The target was a DUF2867 domain-containing protein from Brevundimonas.

Target sequence: MAAAVELPIALPHPVLPGADWGDRYGVEGVAGPINARQAFENMVANAPRWIGQLMGLRNAVVRLVGLTSAEIGDFPVLSERADEMVIGFDDRHLDFRLMLRVDPQASGLNRVSIATLIERHNLLGRAYLAAITPFHKRIVARMLGGLAR

Starting antibody Fv, numbered sequentially along each chain: VH: EVQLQESGPSLVKPSQTLSLTCSVTGDSITSAYWSWIRKFPGNKLEYMGYINSKGSPYYHPSLKSRISITRDTSKNQYYLQLNSVTTEDTATYYCARSGLDYWGQGTSVTVSS VL: DIVLTQSPATLSVTPGDSVSLSCRASQSVGIFLHWYQQKSHESPRLLIKYASFLESGIPSRFSGSGSGTDFTLSINSVETEDFGMYFCQQSLYFPKTFGGGTKLEIK

Predicted structure:
Amino acid sequence: MAAAVELPIALPHPVLPGADWGDRYGVEGVAGPINARQAFENMVANAPRWIGQLMGLRNAVVRLVGLTSAEIGDFPVLSERADEMVIGFDDRHLDFRLMLRVDPQASGLNRVSIATLIERHNLLGRAYLAAITPFHKRIVARMLGGLAR
Amino acid sequence: EVQLQESGPSLVKPSQTLSLTCSVTGDSITSAYWSWIRKFPGNKLEYMGYINSKGSPYYHPSLKSRISITRDTSKNQYYLQLNSVTTEDTATYYCARSGLDYWGQGTSVTVSS
Amino acid sequence: DIVLTQSPATLSVTPGDSVSLSCRASQSVGIFLHWYQQKSHESPRLLIKYASFLESGIPSRFSGSGSGTDFTLSINSVETEDFGMYFCQQSLYFPKTFGGGTKLEIK
């Protein structure tokens, strides 16, 4: 299993031009052929049980701050093509985009990356992001790593 | 604490439009996604669709031609309209927050002549 | 649509028994499988998220296991308030879908 690594991301970003926060993770060595939707589905289908515990714990922490977490299955796919899928939502406290990309590499394998882009609208949005960030980074890195067996 | 309450008619005639209201307290409807679910006689649950925090609706494909989910942010309410009902639409209708962690009490709707 | 098949349809037990309820998905839903209880004339109540995460306020006699296509809800030492309907629900694919339910009833 290859480790996912944090990658650079530049703001402003066209996927969410108002974003004031972003991160990006990638994993290399992913076997193909694979499109963005397949990569997303493989990533989610292979989530280990402890990721569910992290998601539940994240939800509990967010509720203590007086907020709630959105669920991934509730977000529309905002755009989809062979090499890119964007999902997201907008709300009162923050706007959120997740952009999954599949990029071919010289090795004949693929890099799969996830960019997370957020526009925080108020102090509660900033508090929410601060509360979920350690969970988010661990969850994304682990699920990406599962793609490169 | 988030609370949801359904309201609307308990009896609707075939071919008419079923209209239901969900009143939300303890949360703003612009801060989450909001769903409609129904339970048929025989305990079958069906997720009908949701409205997102920006007011865009998303519908179960089998209902898409006759369902409408809308909202009024000033009243903190969201609505279900189901057109051209038949006796097969007889069910208990629930509103719920999209994580399905908070549900209304449910309202029983019978479609009958 | 993802079909969730629950078995058995009815489970008759005496308080104090331990039981397991099954939910099988028509394709993998990963860990995005959730469990609800519904008693007569009540709304569904969320018990477990993400296959195994026990929701706040739910008694520890409830537990969940499984991933992918096969999931189990377990109740250690059933209490009288536990009788009712139990539903699984997947949230990975739109639309969300529910299982047909298992009725837990007194023997």

All structures and changes in binding reported here were computed by a model that scored predicted interfaces, and none was measured.

## Design 1: light I31Y

The first swap, light I31Y, replaced a CDR-L1 isoleucine that rested against target A47 and I51. The design was inferior to the start by the score. The tyrosine met target R49 instead, and although light Q27 gained a hydrogen bond to target E41, light F32 lost contact with target V44 and M55. The ring was probably too bulky for this nonpolar patch.

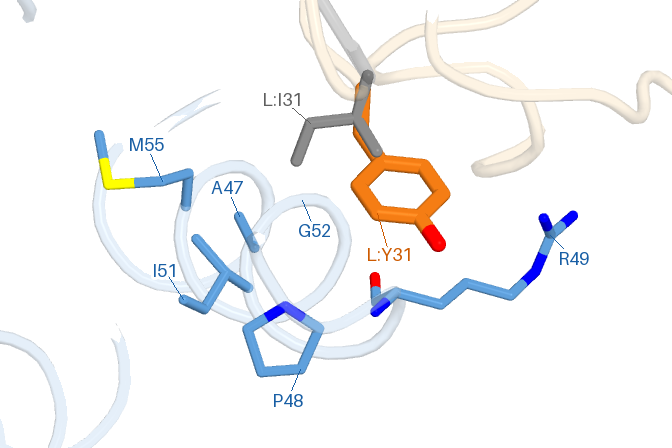
Light I31Y near target A47, R49 and I51, with the old side chain gray, the new one orange and target residues blue. These views use one predicted model apiece and draw its polar contacts as dashes; only those that persist from model to model count as bonds in the text.

## Design 2: light F53R and K96Y

Light F53R replaced a ring lying against target Q53, G56 and L57, while light K96Y replaced a lysine salt-bridged to target D74. The result was a large predicted loss. The model could not place the antibody reliably, and removal of the ring, the charge pair or both may have been responsible.

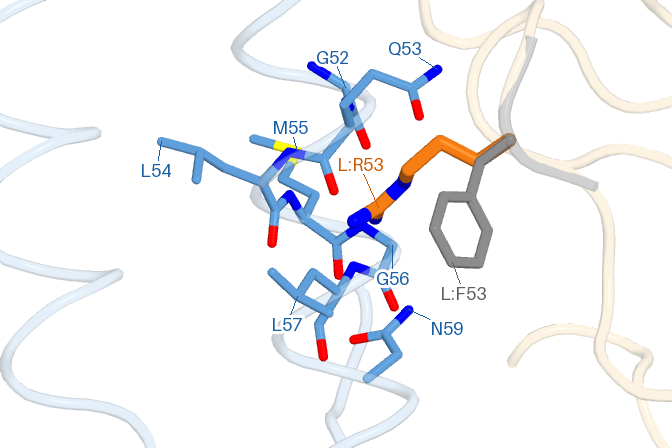
Light F53R, overlaid on the earlier pose, near target Q53, G56 and L57.

## Design 3: light I31L

Light I31L exchanged the isoleucine beside target A47 and I51 for its isomer. This design was more likely to bind, by the model, and became the current lead. Leucine kept both contacts and also reached target M55. Branching one carbon farther from the backbone apparently suited the patch without adding bulk.

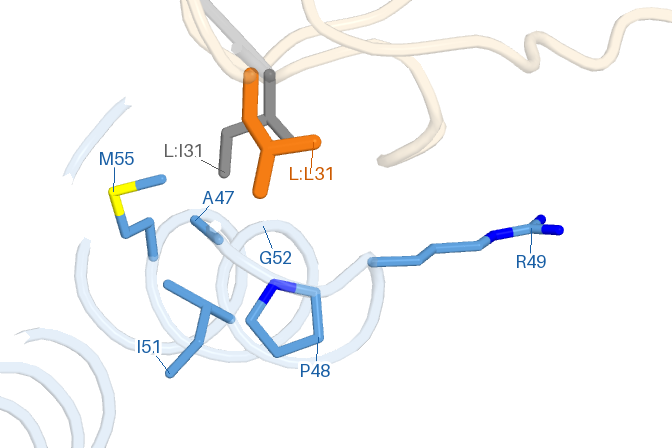
Light I31L near target A47, I51 and M55.

## Design 4: light L31S

Light L31S put a small polar residue in place of the leucine touching target A47, I51 and M55. By the score, it was far inferior to the current lead. No dependable complex emerged, plausibly because serine was too short and too polar to cover these hydrophobic side chains.

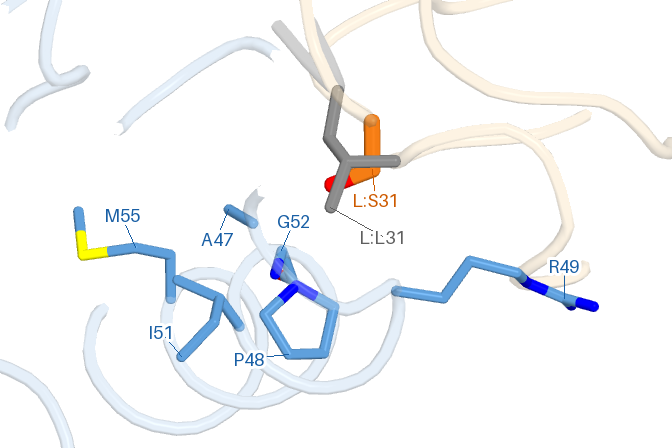
Light L31S near target A47, I51 and M55.

## Design 5: light L31K

Light L31K replaced the same leucine, offering target A47, I51 and M55 a long, positively charged side chain. A large predicted loss followed, and the binding geometry was uncertain. Lysine had the reach that serine lacked, but its charge was probably costly on a nonpolar surface close to target R49.

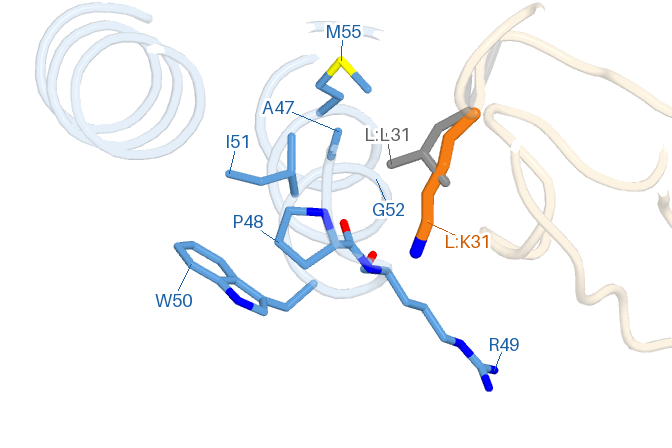
Light L31K, overlaid on the earlier pose, near target A47, R49, I51 and M55.

## Design 6: heavy Y50F and light G30M

Heavy Y50F removed the hydroxyl from a tyrosine that touched target D74 and hydrogen-bonded to its backbone. Light G30M enlarged a glycine that only grazed target V44. Together they made the antibody much less likely to bind, by the model, which found no convincing placement for it. A missing hydrogen bond or crowding in CDR-L1 could explain this, but neither swap was tested alone.

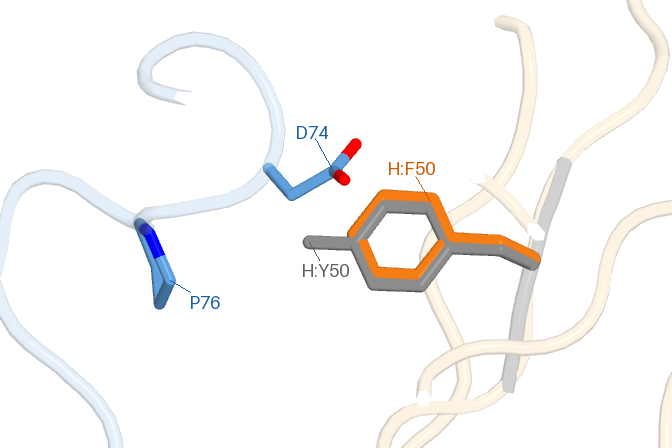
Heavy Y50F, overlaid on the earlier pose, near target D74 and P76.

## Design 7: heavy R97L

Heavy R97L replaced a CDR-H3 arginine that contacted target T68 and lay near the like charge of target R63. The design was about level with the current lead by the score and was not kept. Leucine preserved the contact with target T68, while heavy S98 lost a hydrogen bond to target D74. That loss may have offset any relief from charge repulsion.

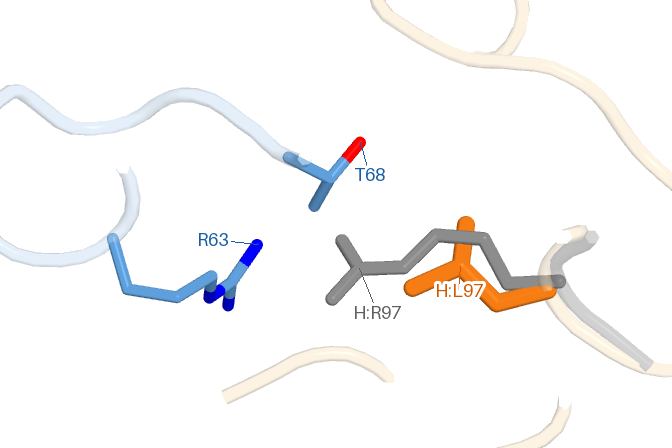
Heavy R97L near target R63 and T68.

## Design 8: light Y50N

Light Y50N shortened a CDR-L2 tyrosine that lay across target G52, M55 and G56 and hydrogen-bonded to target R58 and N59. The predicted loss was large, and no new contacts could be assigned with confidence. Glycines one turn apart leave a flat stretch of helix well suited to an aromatic ring. Asparagine probably could neither cover it nor reach the polar partners beyond.

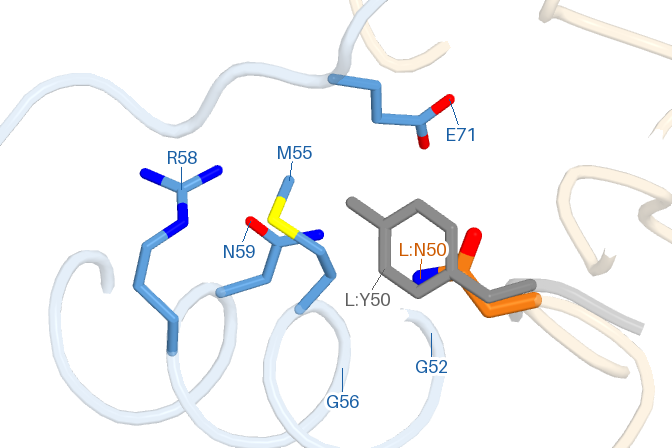
Light Y50N near target G52, M55, G56 and N59.

## Design 9: heavy T30L

Heavy T30L replaced a CDR-H1 threonine that touched and hydrogen-bonded to target R92. The design proved superior by the score and became the current lead. Leucine stayed against target R92 and made a backbone hydrogen bond with target H93. Elsewhere, light Y50 gained contact with target E71, and heavy S98 lost its bond to target D74. The aliphatic stem of arginine can accommodate a nonpolar neighbor, which may have made the original hydrogen bond dispensable.

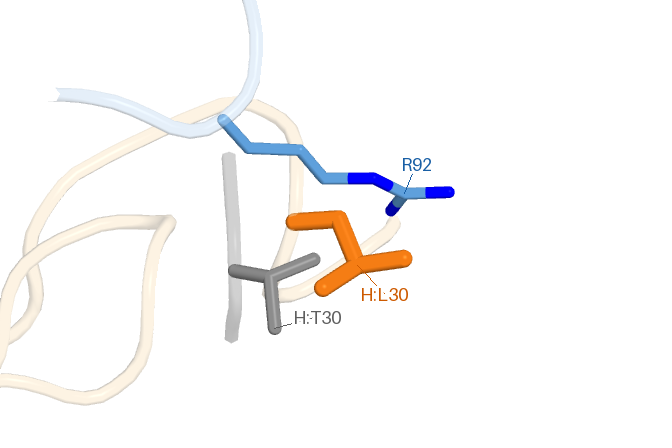
Heavy T30L beside target R92.

## Design 10: heavy Y50L, Y58L and G99N

Heavy Y50L replaced the tyrosine bonded to the backbone of target D74, and heavy Y58L replaced one resting on target P76. Heavy G99N added a side chain where there had been no consistent contact. The combination gave a predicted gain, and all three swaps passed into the current lead.

Heavy L50 touched target D74 and F89, heavy L58 stayed on target P76, and heavy N99 brushed target T68, S69 and E71. Heavy Y33 gained contact with target D74 and F75, as did heavy S56 with target F89. Meanwhile, light F53 left target L57, and light E55 lost its salt bridge to target R63. A closer heavy-chain fit may have outweighed these losses, though no single swap could be credited.

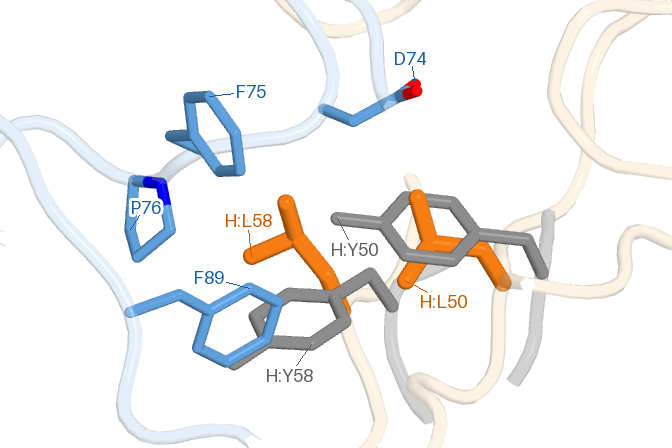
Heavy Y50L and Y58L near target D74, F75, P76 and F89.

## Design 11: heavy R97N

Heavy R97N removed the positive charge near target R63, replacing an arginine that now both touched and hydrogen-bonded to target T68. The design was about as likely to bind, by the model, and the current lead stood. Asparagine made only glancing contact with target T68, but heavy N99 settled against that residue and bonded to the backbone of target S69, perhaps compensating. As in design 7, removing the like charge brought no net predicted benefit.

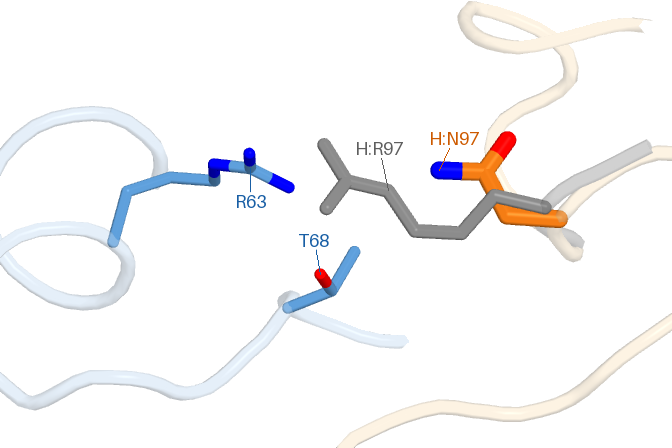
Heavy R97N near target R63 and T68.

## Design 12: heavy N52D and light F53S

Heavy N52D put a charge on a residue that contacted target F89 and bonded to the backbone of target D90. Light F53S removed the ring lying on target Q53 and G56. The pair was far inferior by the score and yielded no trustworthy structure. Aspartate lacks the hydrogen-bond donor of asparagine and may have repelled target D90, while serine would cover less of the helix. Their effects could not be separated.

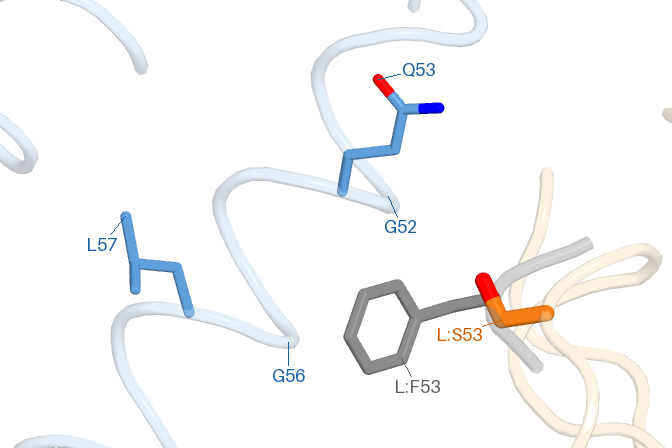
Light F53S near target Q53, G56 and L57.

## Design 13: heavy S31F, heavy K54Q and light L31N

Heavy S31F enlarged a serine that touched target L67 and shared a backbone hydrogen bond with target T68. Heavy K54Q neutralized a lysine against target D91, and light L31N replaced the leucine on target A47 and I51. These swaps produced a large predicted loss and left the antibody's position unresolved. A polar residue at light 31 echoed designs 4 and 5, but crowding by phenylalanine or weaker attraction to the target's aspartates could also have contributed.

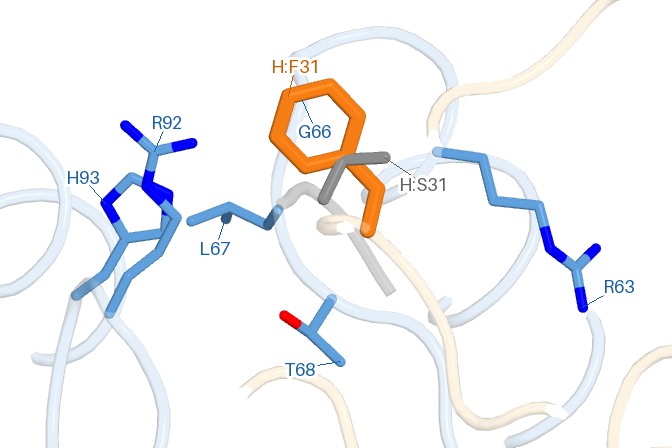
Heavy S31F near target L67, T68, R92 and H93.

## Design 14: heavy L50Y and light L92F

Heavy L50Y restored tyrosine where leucine had touched target D74 and F89, and light L92F replaced a CDR-L3 leucine on target F40 and V44. By the model, this design was more likely to bind, and it became the current lead.

The tyrosine kept both contacts and recovered the hydrogen bond to the backbone of target D74, while the phenylalanine spanned target F40, E41, V44 and I72. Heavy N99 gained contact with target T68, and light S52 with target R49. Against this, heavy R71 approached the like charge of target R92, heavy Y33 left target D74, and light S91 lost a backbone bond to target G73. The restored bond, the broader aromatic surface or both probably accounted for the gain.

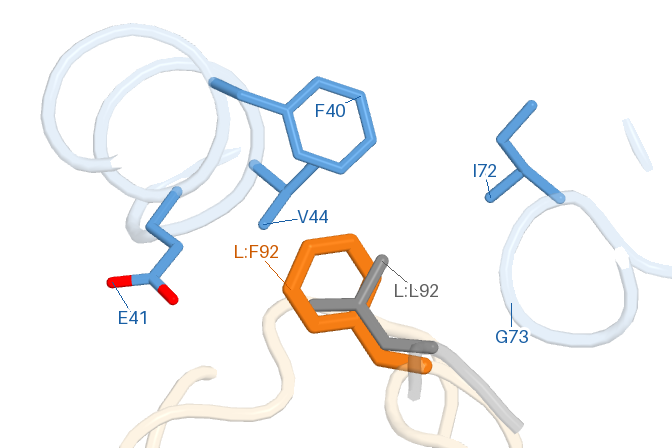
Light L92F near target F40, E41, V44 and I72.

## Design 15: light Y50K and S91D

Light Y50K replaced the tyrosine that covered target G52, M55, G56 and E71 and hydrogen-bonded to target N59 and E71. Light S91D changed a serine that also touched target E71. The design was far inferior to the current lead by the score, and its interface could not be modelled reliably. Loss of the ring was a plausible cause, as in design 8, although the aspartate may also have repelled target E71.

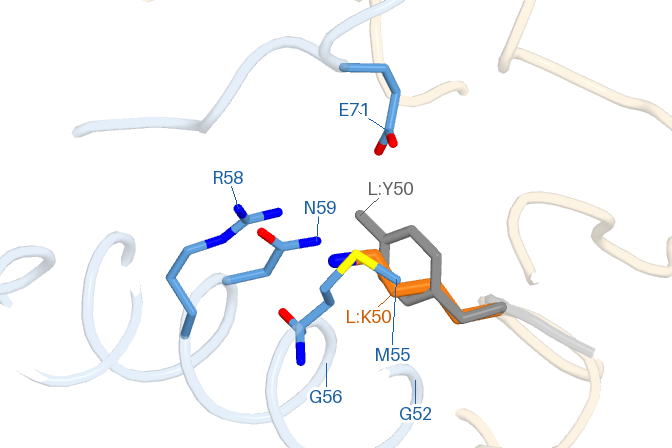
Light Y50K, overlaid on the earlier pose, near target M55, G56, N59 and E71.

## The final design and the target's preferences

Design 14 was the best overall, with a large predicted gain over the start. It carried heavy T30L, Y58L and G99N together with light I31L and L92F, heavy position 50 having returned to tyrosine.

Final sequence: VH: EVQLQESGPSLVKPSQTLSLTCSVTGDSILSAYWSWIRKFPGNKLEYMGYINSKGSPLYHPSLKSRISITRDTSKNQYYLQLNSVTTEDTATYYCARSNLDYWGQGTSVTVSS VL: DIVLTQSPATLSVTPGDSVSLSCRASQSVGLFLHWYQQKSHESPRLLIKYASFLESGIPSRFSGSGSGTDFTLSINSVETEDFGMYFCQQSFYFPKTFGGGTKLEIK

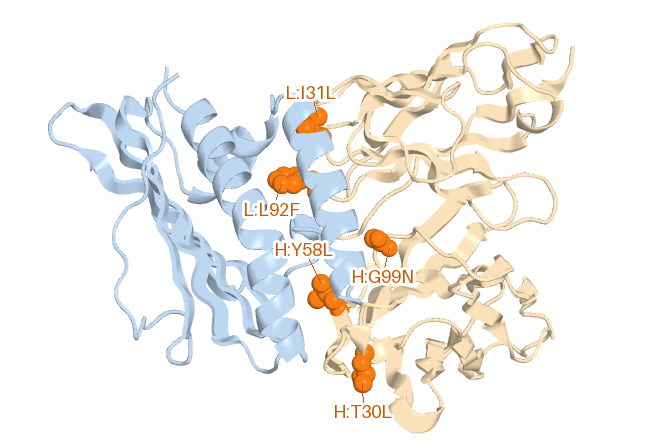
The whole final complex, with the target pale blue, the binder pale orange and side chains that differ from the start as orange spheres.

On the light chain, the predictions favored well-fitted hydrophobic side chains against the target's helices. Light 31 did best as leucine on target A47, I51 and M55, and light Y50 supplied both a ring for target G52 and G56 and hydrogen bonds nearby. Light F32 and F92 covered target V44 and I72, and light F53 lay along target Q53, G56 and L57. Light K49 and K96 paired with target E71 and D74. Of these positions, only light 31 and 50 were tested singly.

On the heavy chain, the predictions favored leucine at position 30 against target R92. The best design also set the rings of heavy Y33 and Y50 against target F89, with heavy S31, Y50, N52 and S53 hydrogen-bonded to the backbone of the target. Heavy 97 tolerated leucine or asparagine without benefit.

The predictions argued most directly against small polar, charged or bulky aromatic residues at light 31, and against losing the tyrosine at light 50. Less certainly, since the swaps came in groups, they disfavored removing light F53 or K96 and placing acidic side chains beside target E71 or D90.